# Shaping a minibinder for a GNAT family acetyltransferase

The target is a GNAT family N-acetyltransferase from Rhizobium, possibly a single domain of it: MIVNPGIFVREDESGICGFSAADTRNGSIWALFVDEWHCNRGIGRALLERASTTVKPAGFDSIWLTTDPATRAERLYRRAGWRLIRNQEGELHFERSL

The starting binder has 82 residues: QKSFFLSFNLNLKGQNWSLDFSTKDKKKSKKILRLFAYFVIILTKFMSKEEEEEDEEDEEKVVKIMKKMAQEIKEETKKILQ

Predicted starting complex, target first:
Amino acid sequence: MIVNPGIFVREDESGICGFSAADTRNGSIWALFVDEWHCNRGIGRALLERASTTVKPAGFDSIWLTTDPATRAERLYRRAGWRLIRNQEGELHFERSL
Amino acid sequence: QKSFFLSFNLNLKGQNWSLDFSTKDKKKSKKILRLFAYFVIILTKFMSKEEEEEDEEDEEKVVKIMKKMAQEIKEETKKILQ
Repeated sequence: MIVNPGIFVREDESGICGFSAADTRNGSIWALFVDEWHCNRGIGRALLERASTTVKPAGFDSIWLTTDPATRAERLYRRAGWRLIRNQEGELHFERSL
Repeated sequence: QKSFFLSFNLNLKGQNWSLDFSTKDKKKSKKILRLFAYFVIILTKFMSKEEEEEDEEDEEKVVKIMKKMAQEIKEETKKILQ
């Protein structure tokens, strides 16, 4: 179920269990939702990888995102090899080379 | 321990909208999943319309609608999390 090239959806028999949305205009991820109860085998990392493979052909050398500190998302980004490049008043900026 | 989490960070004409959270409440997470699945699909359609509009006034109307939707979704999510 892909409505445009920047959106990736994972489903199981109970419906959507995760998605990510990339913005190919600026090389970012603008939405990530992970339901670990239904799709818990690396779905977060898989969604990040799919977003990366969409952004790279658009001409970016890196992909970036922002997130709040001390969240499950922050832990996912760190474990997936993303690097914190900036903290602006509690808004964490992560980046990964493509 | 399993959880639901969401990282939402939308940039519209230089204005950033963010919402980050996690929860272990399966009922609340399903409500939020349904809400965001429809929102993301609808918002993507508006983003495509914004790129097609040549008239600056019509482009601004599309962006305004997207900002209003983003704010409404953020507020509804907070109500669900209470």

The target site centres on a strand running from W30 to D35. Nearby lie the nonpolar I7, V9, I16 and F19, the polar T66, T67 and D68, and a helix bearing R72, A73 and L76. Charged R25 and E91 also belong to the site.

All structures and outcomes here come from a prediction model, and binding has not been measured. Each mutant is compared with the baseline, the best design up to that point. This is initially the starting binder, which the model cannot place reliably on the target.

## The binder's first strand and first helix

The first mutant combines I41Y and L43T in the helix, where neither original residue has a known partner. The pair is predicted to be tolerated, but the placement remains uncertain and the baseline stays.

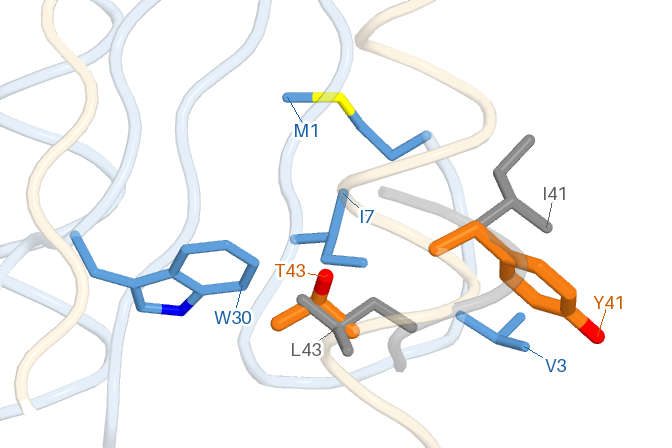
Binder I41Y and L43T near target V3, I7 and W30, with old side chains gray, new ones orange and target residues blue. Throughout, dashed lines are the polar contacts of just the one model drawn; the discussion ignores those that don't recur across predictions.

L43D and E51Q also replace helix residues with no assigned contacts. This mutant is inferior by the score and is dropped. With no dependable complex, the cause is unclear.

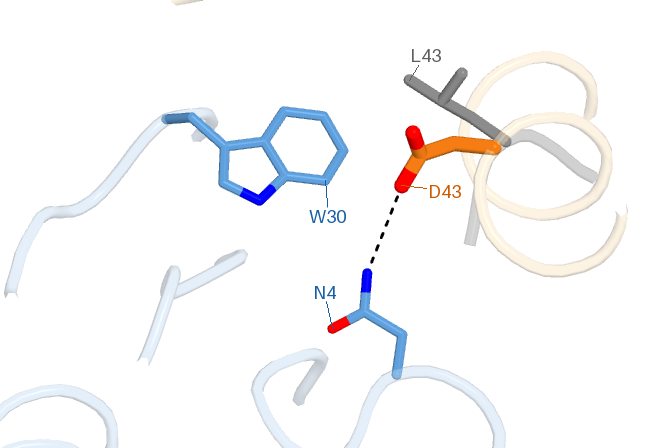
L43D near target N4 and W30.

In the first strand, F8L shrinks an aromatic residue whose contacts are unknown. The score is essentially unchanged. L8 rests against target A31, but that brings no evident advantage, and F8 stays.

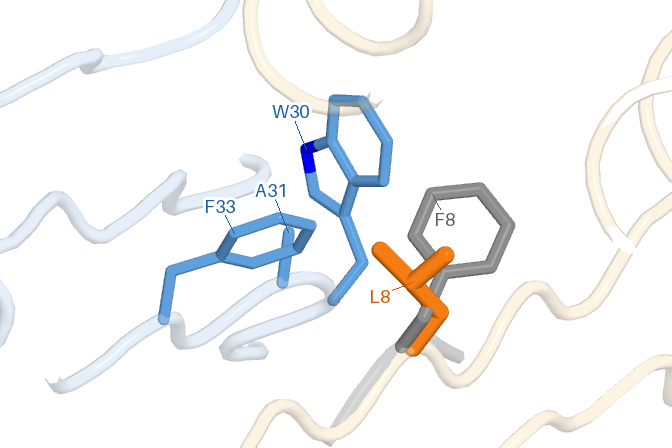
F8L with target W30, A31 and F33.

F4L in the strand comes with S29D in the helix, both at positions without established partners. Together they are predicted to be damaging. The binder is still not reliably placed, so no contact explains the loss, and both are discarded.

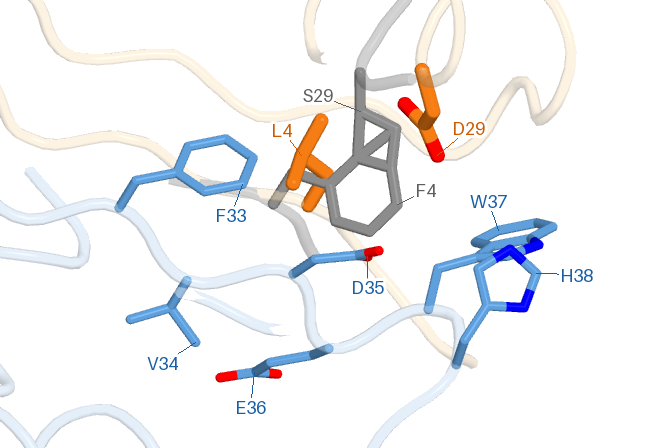
F4L and S29D with target residues F33 to H38.

L6I moves the branch point of a strand side chain that has no defined contact. It is predicted to be tolerated. I6 lies against target F33, a reasonable nonpolar pairing, but without a gain it is not adopted.

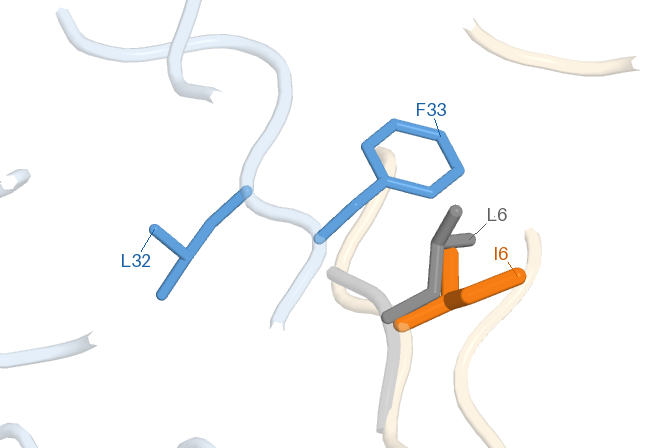
L6I beside target L32 and F33.

N11D adds a negative charge farther along the strand, again with no known partner beforehand. The predicted effect is neutral. D11 only grazes target R25, probably too lightly for the opposite charges to help, and N11 stays.

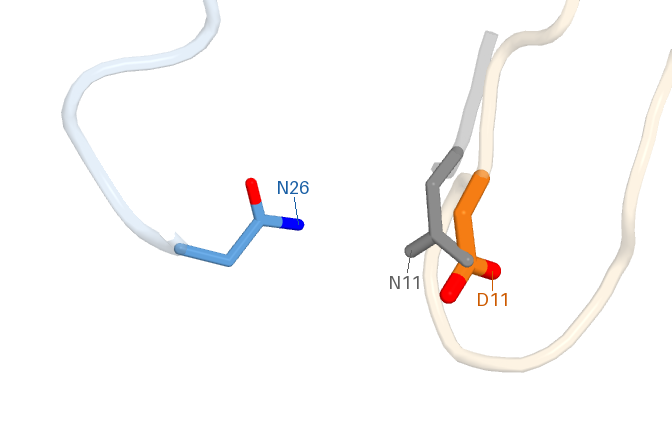
N11D near target N26.

E50L swaps a helix acid of unknown contacts for a nonpolar residue. The score hardly moves, the placement stays unresolved, and the baseline keeps E50.

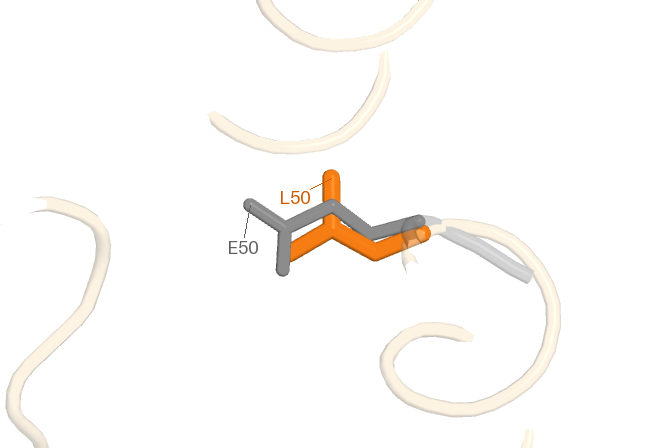
E50L, with the old binder overlaid on the new pose and no target residue close enough to draw.

L6Y and N9S alter strand positions that have no assigned partners in the baseline. They are predicted to be tolerated, though they yield no trustworthy complex and are not kept.

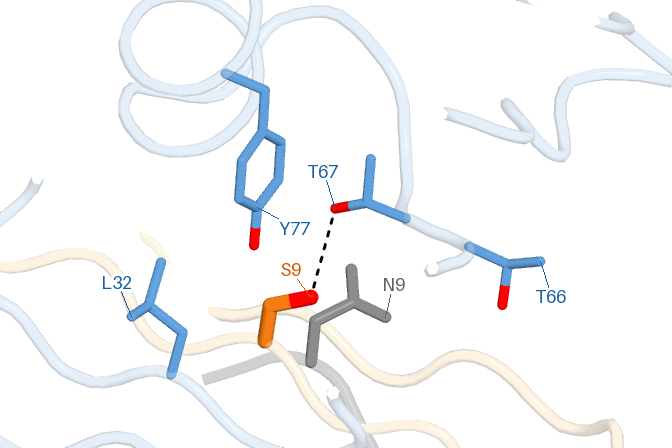
N9S near target L32, T66, T67 and Y77, with the old binder overlaid on the new pose.

F5Y adds a hydroxyl to a strand aromatic whose contacts are likewise undefined. The mutation is predicted to be advantageous and becomes the baseline. The binder now has a defined position, with Y5 against target W37 and R72. Tyrosine plausibly suits this partly polar patch because it keeps a ring for packing while its tip can remain solvated.

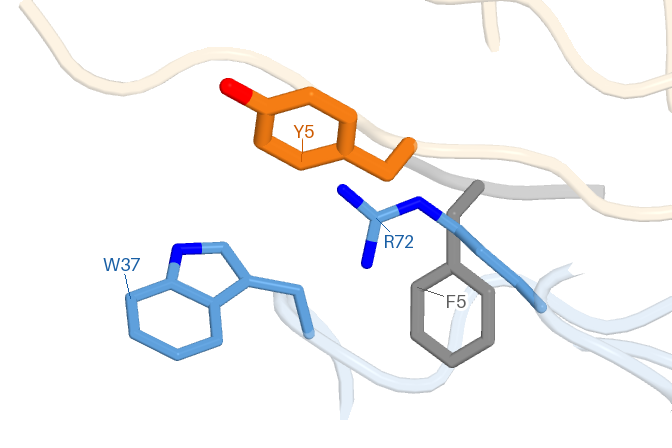
F5Y with target W37 and R72, the old binder overlaid on the new pose.

## The surface around target F19 and W30

Binder A37, in the helix, touches target F19. A37L is expected to enhance affinity and is carried forward. Leucine keeps that contact and also reaches V9 and I16, so it probably fills nonpolar space that a methyl group leaves empty.

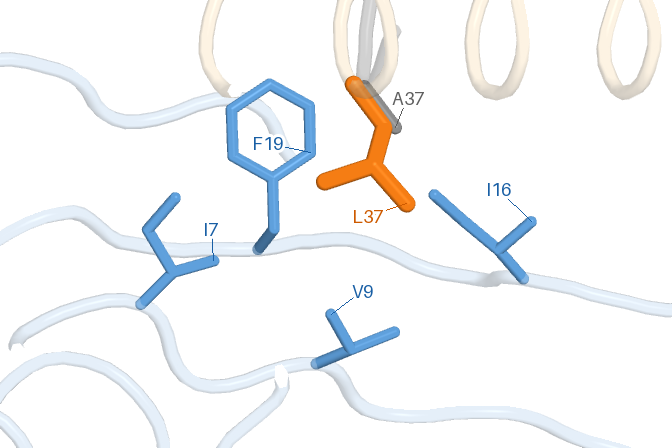
A37L among target I7, V9, I16 and F19.

The next mutant carries D20Y and M47K. In the binder's second strand, D20 contacts target T71 and R72 and hydrogen bonds to the R72 backbone, while M47 in the helix lies on W30. The pair is expected to reduce affinity and is rejected. Y20 retains only T71, and binder Y5 loses W37. K47 still touches W30 and forms a salt bridge with target D23, but sits near the positive R25. Either the lost hydrogen bond or this repulsion could be responsible.

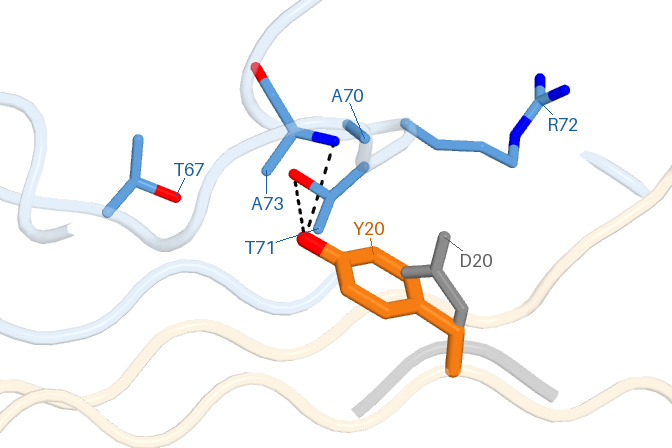
D20Y with target T67 and A70 to A73.

N11L and L43V follow. Binder N11 pairs its backbone with target W30 and hydrogen bonds to T66, and L43 rests on W30. The mutant is inferior by the score, so the baseline holds. V43 still meets W30, and L11 leans on W30 and W64 without the earlier hydrogen bonds. Trading polar anchoring for packing may be the cost, although neither mutation is tested alone.

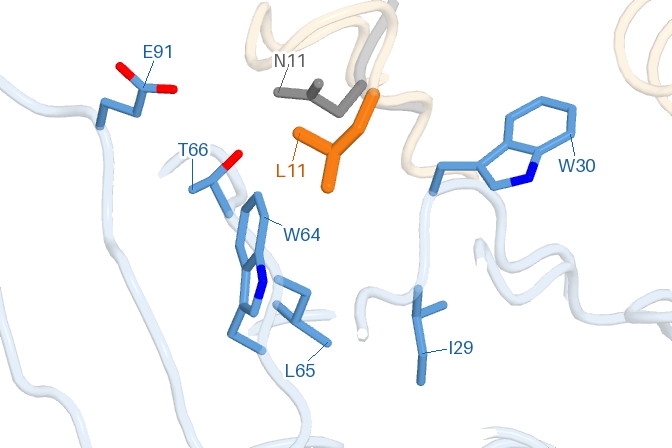
N11L with target W30, W64, T66 and E91.

F4M and T44D change a strand residue lying on target D35 and H38 and a helix residue that only brushes I7 and W30. This combination is superior by the score and becomes the baseline. The binder shifts: M4 meets F33, D44 meets I7, and binder K2 and S3 engage target E36, with S3 pairing backbone to backbone. Y5 leaves W37, and binder S7 loses its pairing with V34. The gain may come from the rearranged strand and cannot be assigned to either mutation.

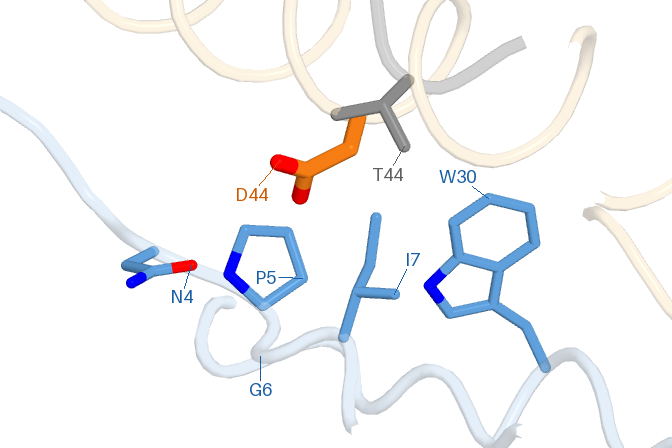
T44D near target N4, I7 and W30.

N9T comes with D44M. Binder N9 now pairs with the target W30 backbone and hydrogen bonds to T66, while D44 touches I7. The mutant is predicted to be severely damaging and is dropped. Yet T9 preserves the hydrogen bonds, and M44 spreads over target N4, G6, I7 and W30. The contacts do not explain the loss, a reminder that touching more of the target need not improve a design.

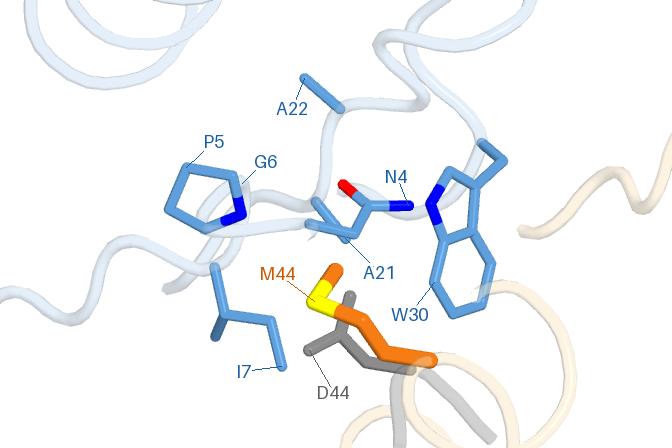
D44M with target N4 to I7, A21, A22 and W30.

## The rim near target E36, R25 and E91

Q1L and E51Y replace residues at the margins: binder Q1 skims target E36, and E51 skims R25. The pair is expected to reduce affinity sharply and is not kept. The L1 backbone hydrogen bonds to target R72, while Y51 remains at the fringe of R25. Binder S3 loses a hydrogen bond to E36 and D20 loses one to T67, so the harm may be indirect.

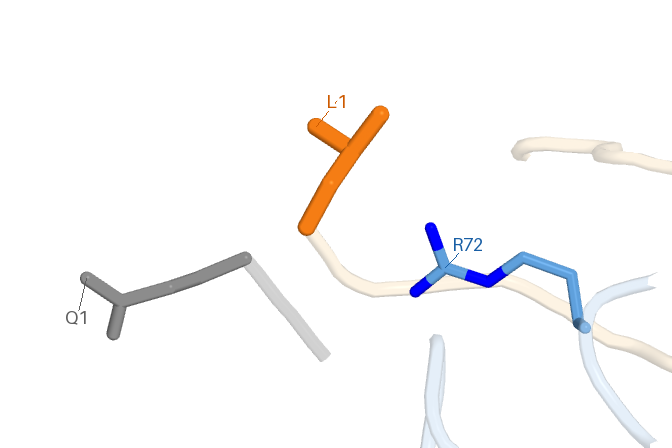
Q1L beside target R72, with the old binder overlaid on the new pose.

N16K and S48N alter a second-strand residue in light contact with target E91 and a helix residue with no steady partner. The mutant is predicted to be advantageous and becomes the baseline. K16 lies along E91 and forms a salt bridge, while N48 stays clear of the target. Binder S18 and D20 gain hydrogen bonds to target D68 and its backbone, respectively. The long, positive lysine is the likelier contributor, although it is not tested separately.

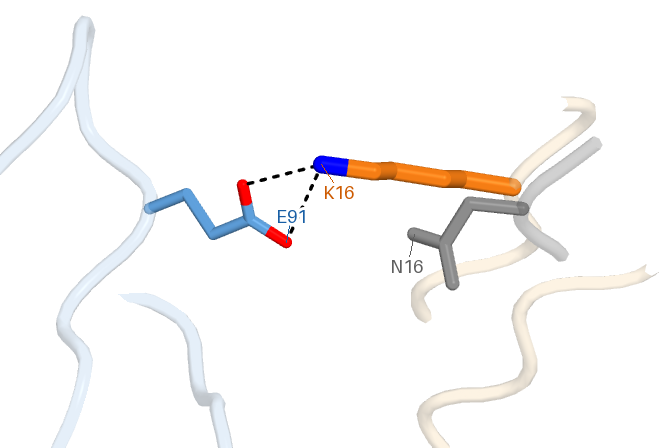
N16K beside target E91.

## The region around target F33 and W37

L10F and L33R come together. Binder L10 rests on target W30, and L33 nestles among I16, F19 and F33. The mutant is far inferior by the score and is discarded. F10 keeps W30. R33 gains a salt bridge with target D35 and hydrogen bonds to the S14 and I16 backbone, but gives up F19. Binder S18 and D20 also lose their hydrogen bonds to D68. A charge may fit poorly in this nonpolar cluster, though F10 could share the blame.

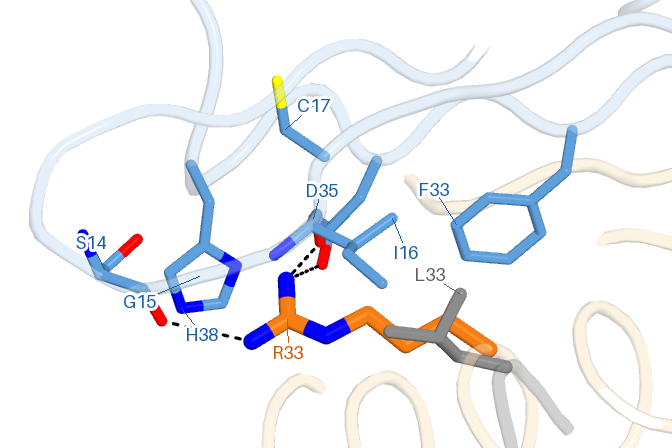
L33R with target I16, F33, D35 and H38.

D25E lengthens a binder loop residue that only grazes target W37. It is expected to reduce affinity greatly, so D25 stays. E25 makes the same faint contact, which explains little. The distant hydrogen bonds to D68 vanish again, suggesting that the loop influences how the second strand sits.

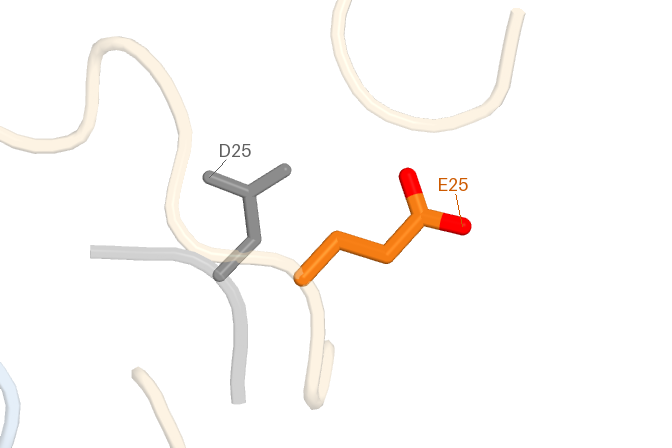
D25E, with the old binder overlaid on the new pose and no target residue close enough to draw.

S22E and F36H replace a second-strand residue with no regular partner and a helix residue at the edge of target F19. They are predicted to be strongly damaging and are rejected. E22 reaches target R72, and H36 contacts F19 and F33, but the hydrogen bonds to D68 disappear here too. The new contacts seem not to compensate for an unsettled second strand.

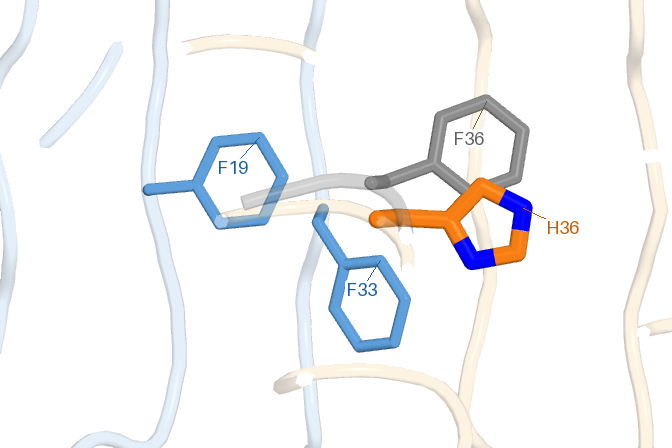
F36H with target F19 and F33.

## What the predictions favor

The best design carries F4M, F5Y, N16K, A37L, T44D and S48N. It is far superior to the start by the score, and its interface is modelled with confidence.

Its sequence is: QKSMYLSFNLNLKGQKWSLDFSTKDKKKSKKILRLFLYFVIILDKFMNKEEEEEDEEDEEKVVKIMKKMAQEIKEETKKILQ

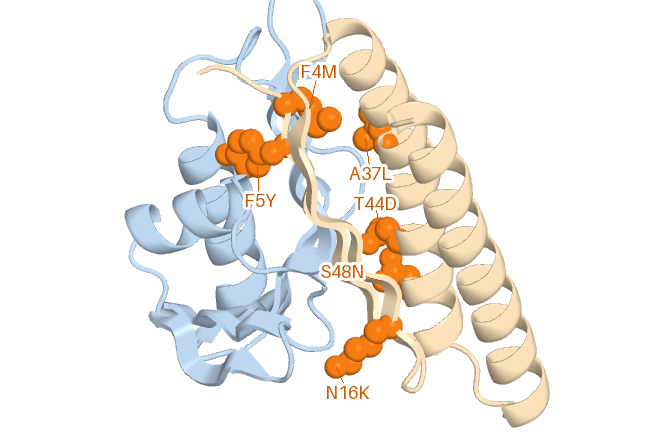
The final complex, with the target pale blue, the binder pale orange and side chains that differ from the start shown as orange spheres.

The predictions favor a binder that extends the target's sheet, pairing the backbones of binder S3, Y5, S7 and N9 with target E36, V34, L32 and W30. Position 5 favors tyrosine, which ends up against target V34, E36, R72, A73 and L76.

Nonpolar side chains cover the adjoining surface. Binder M4, L6, I32 and L33 meet target F33, while L33, L37 and V40 meet F19, and F8, L10, V40, L43 and M47 meet W30. At position 37, leucine is preferred to alanine.

The rim favors polar partners: lysine at binder 16 for target E91, serine at 18 and aspartate at 20 for the T67 and D68 loop, and glutamate at 50 for R25.

The predictions argue against lengthening binder D25 and against changes that pull the second strand from target D68. More tentatively, since these come from paired mutations, they disfavor a charge at binder 33, lysine at 47 beside target R25, and bulkier residues at 20 or 44.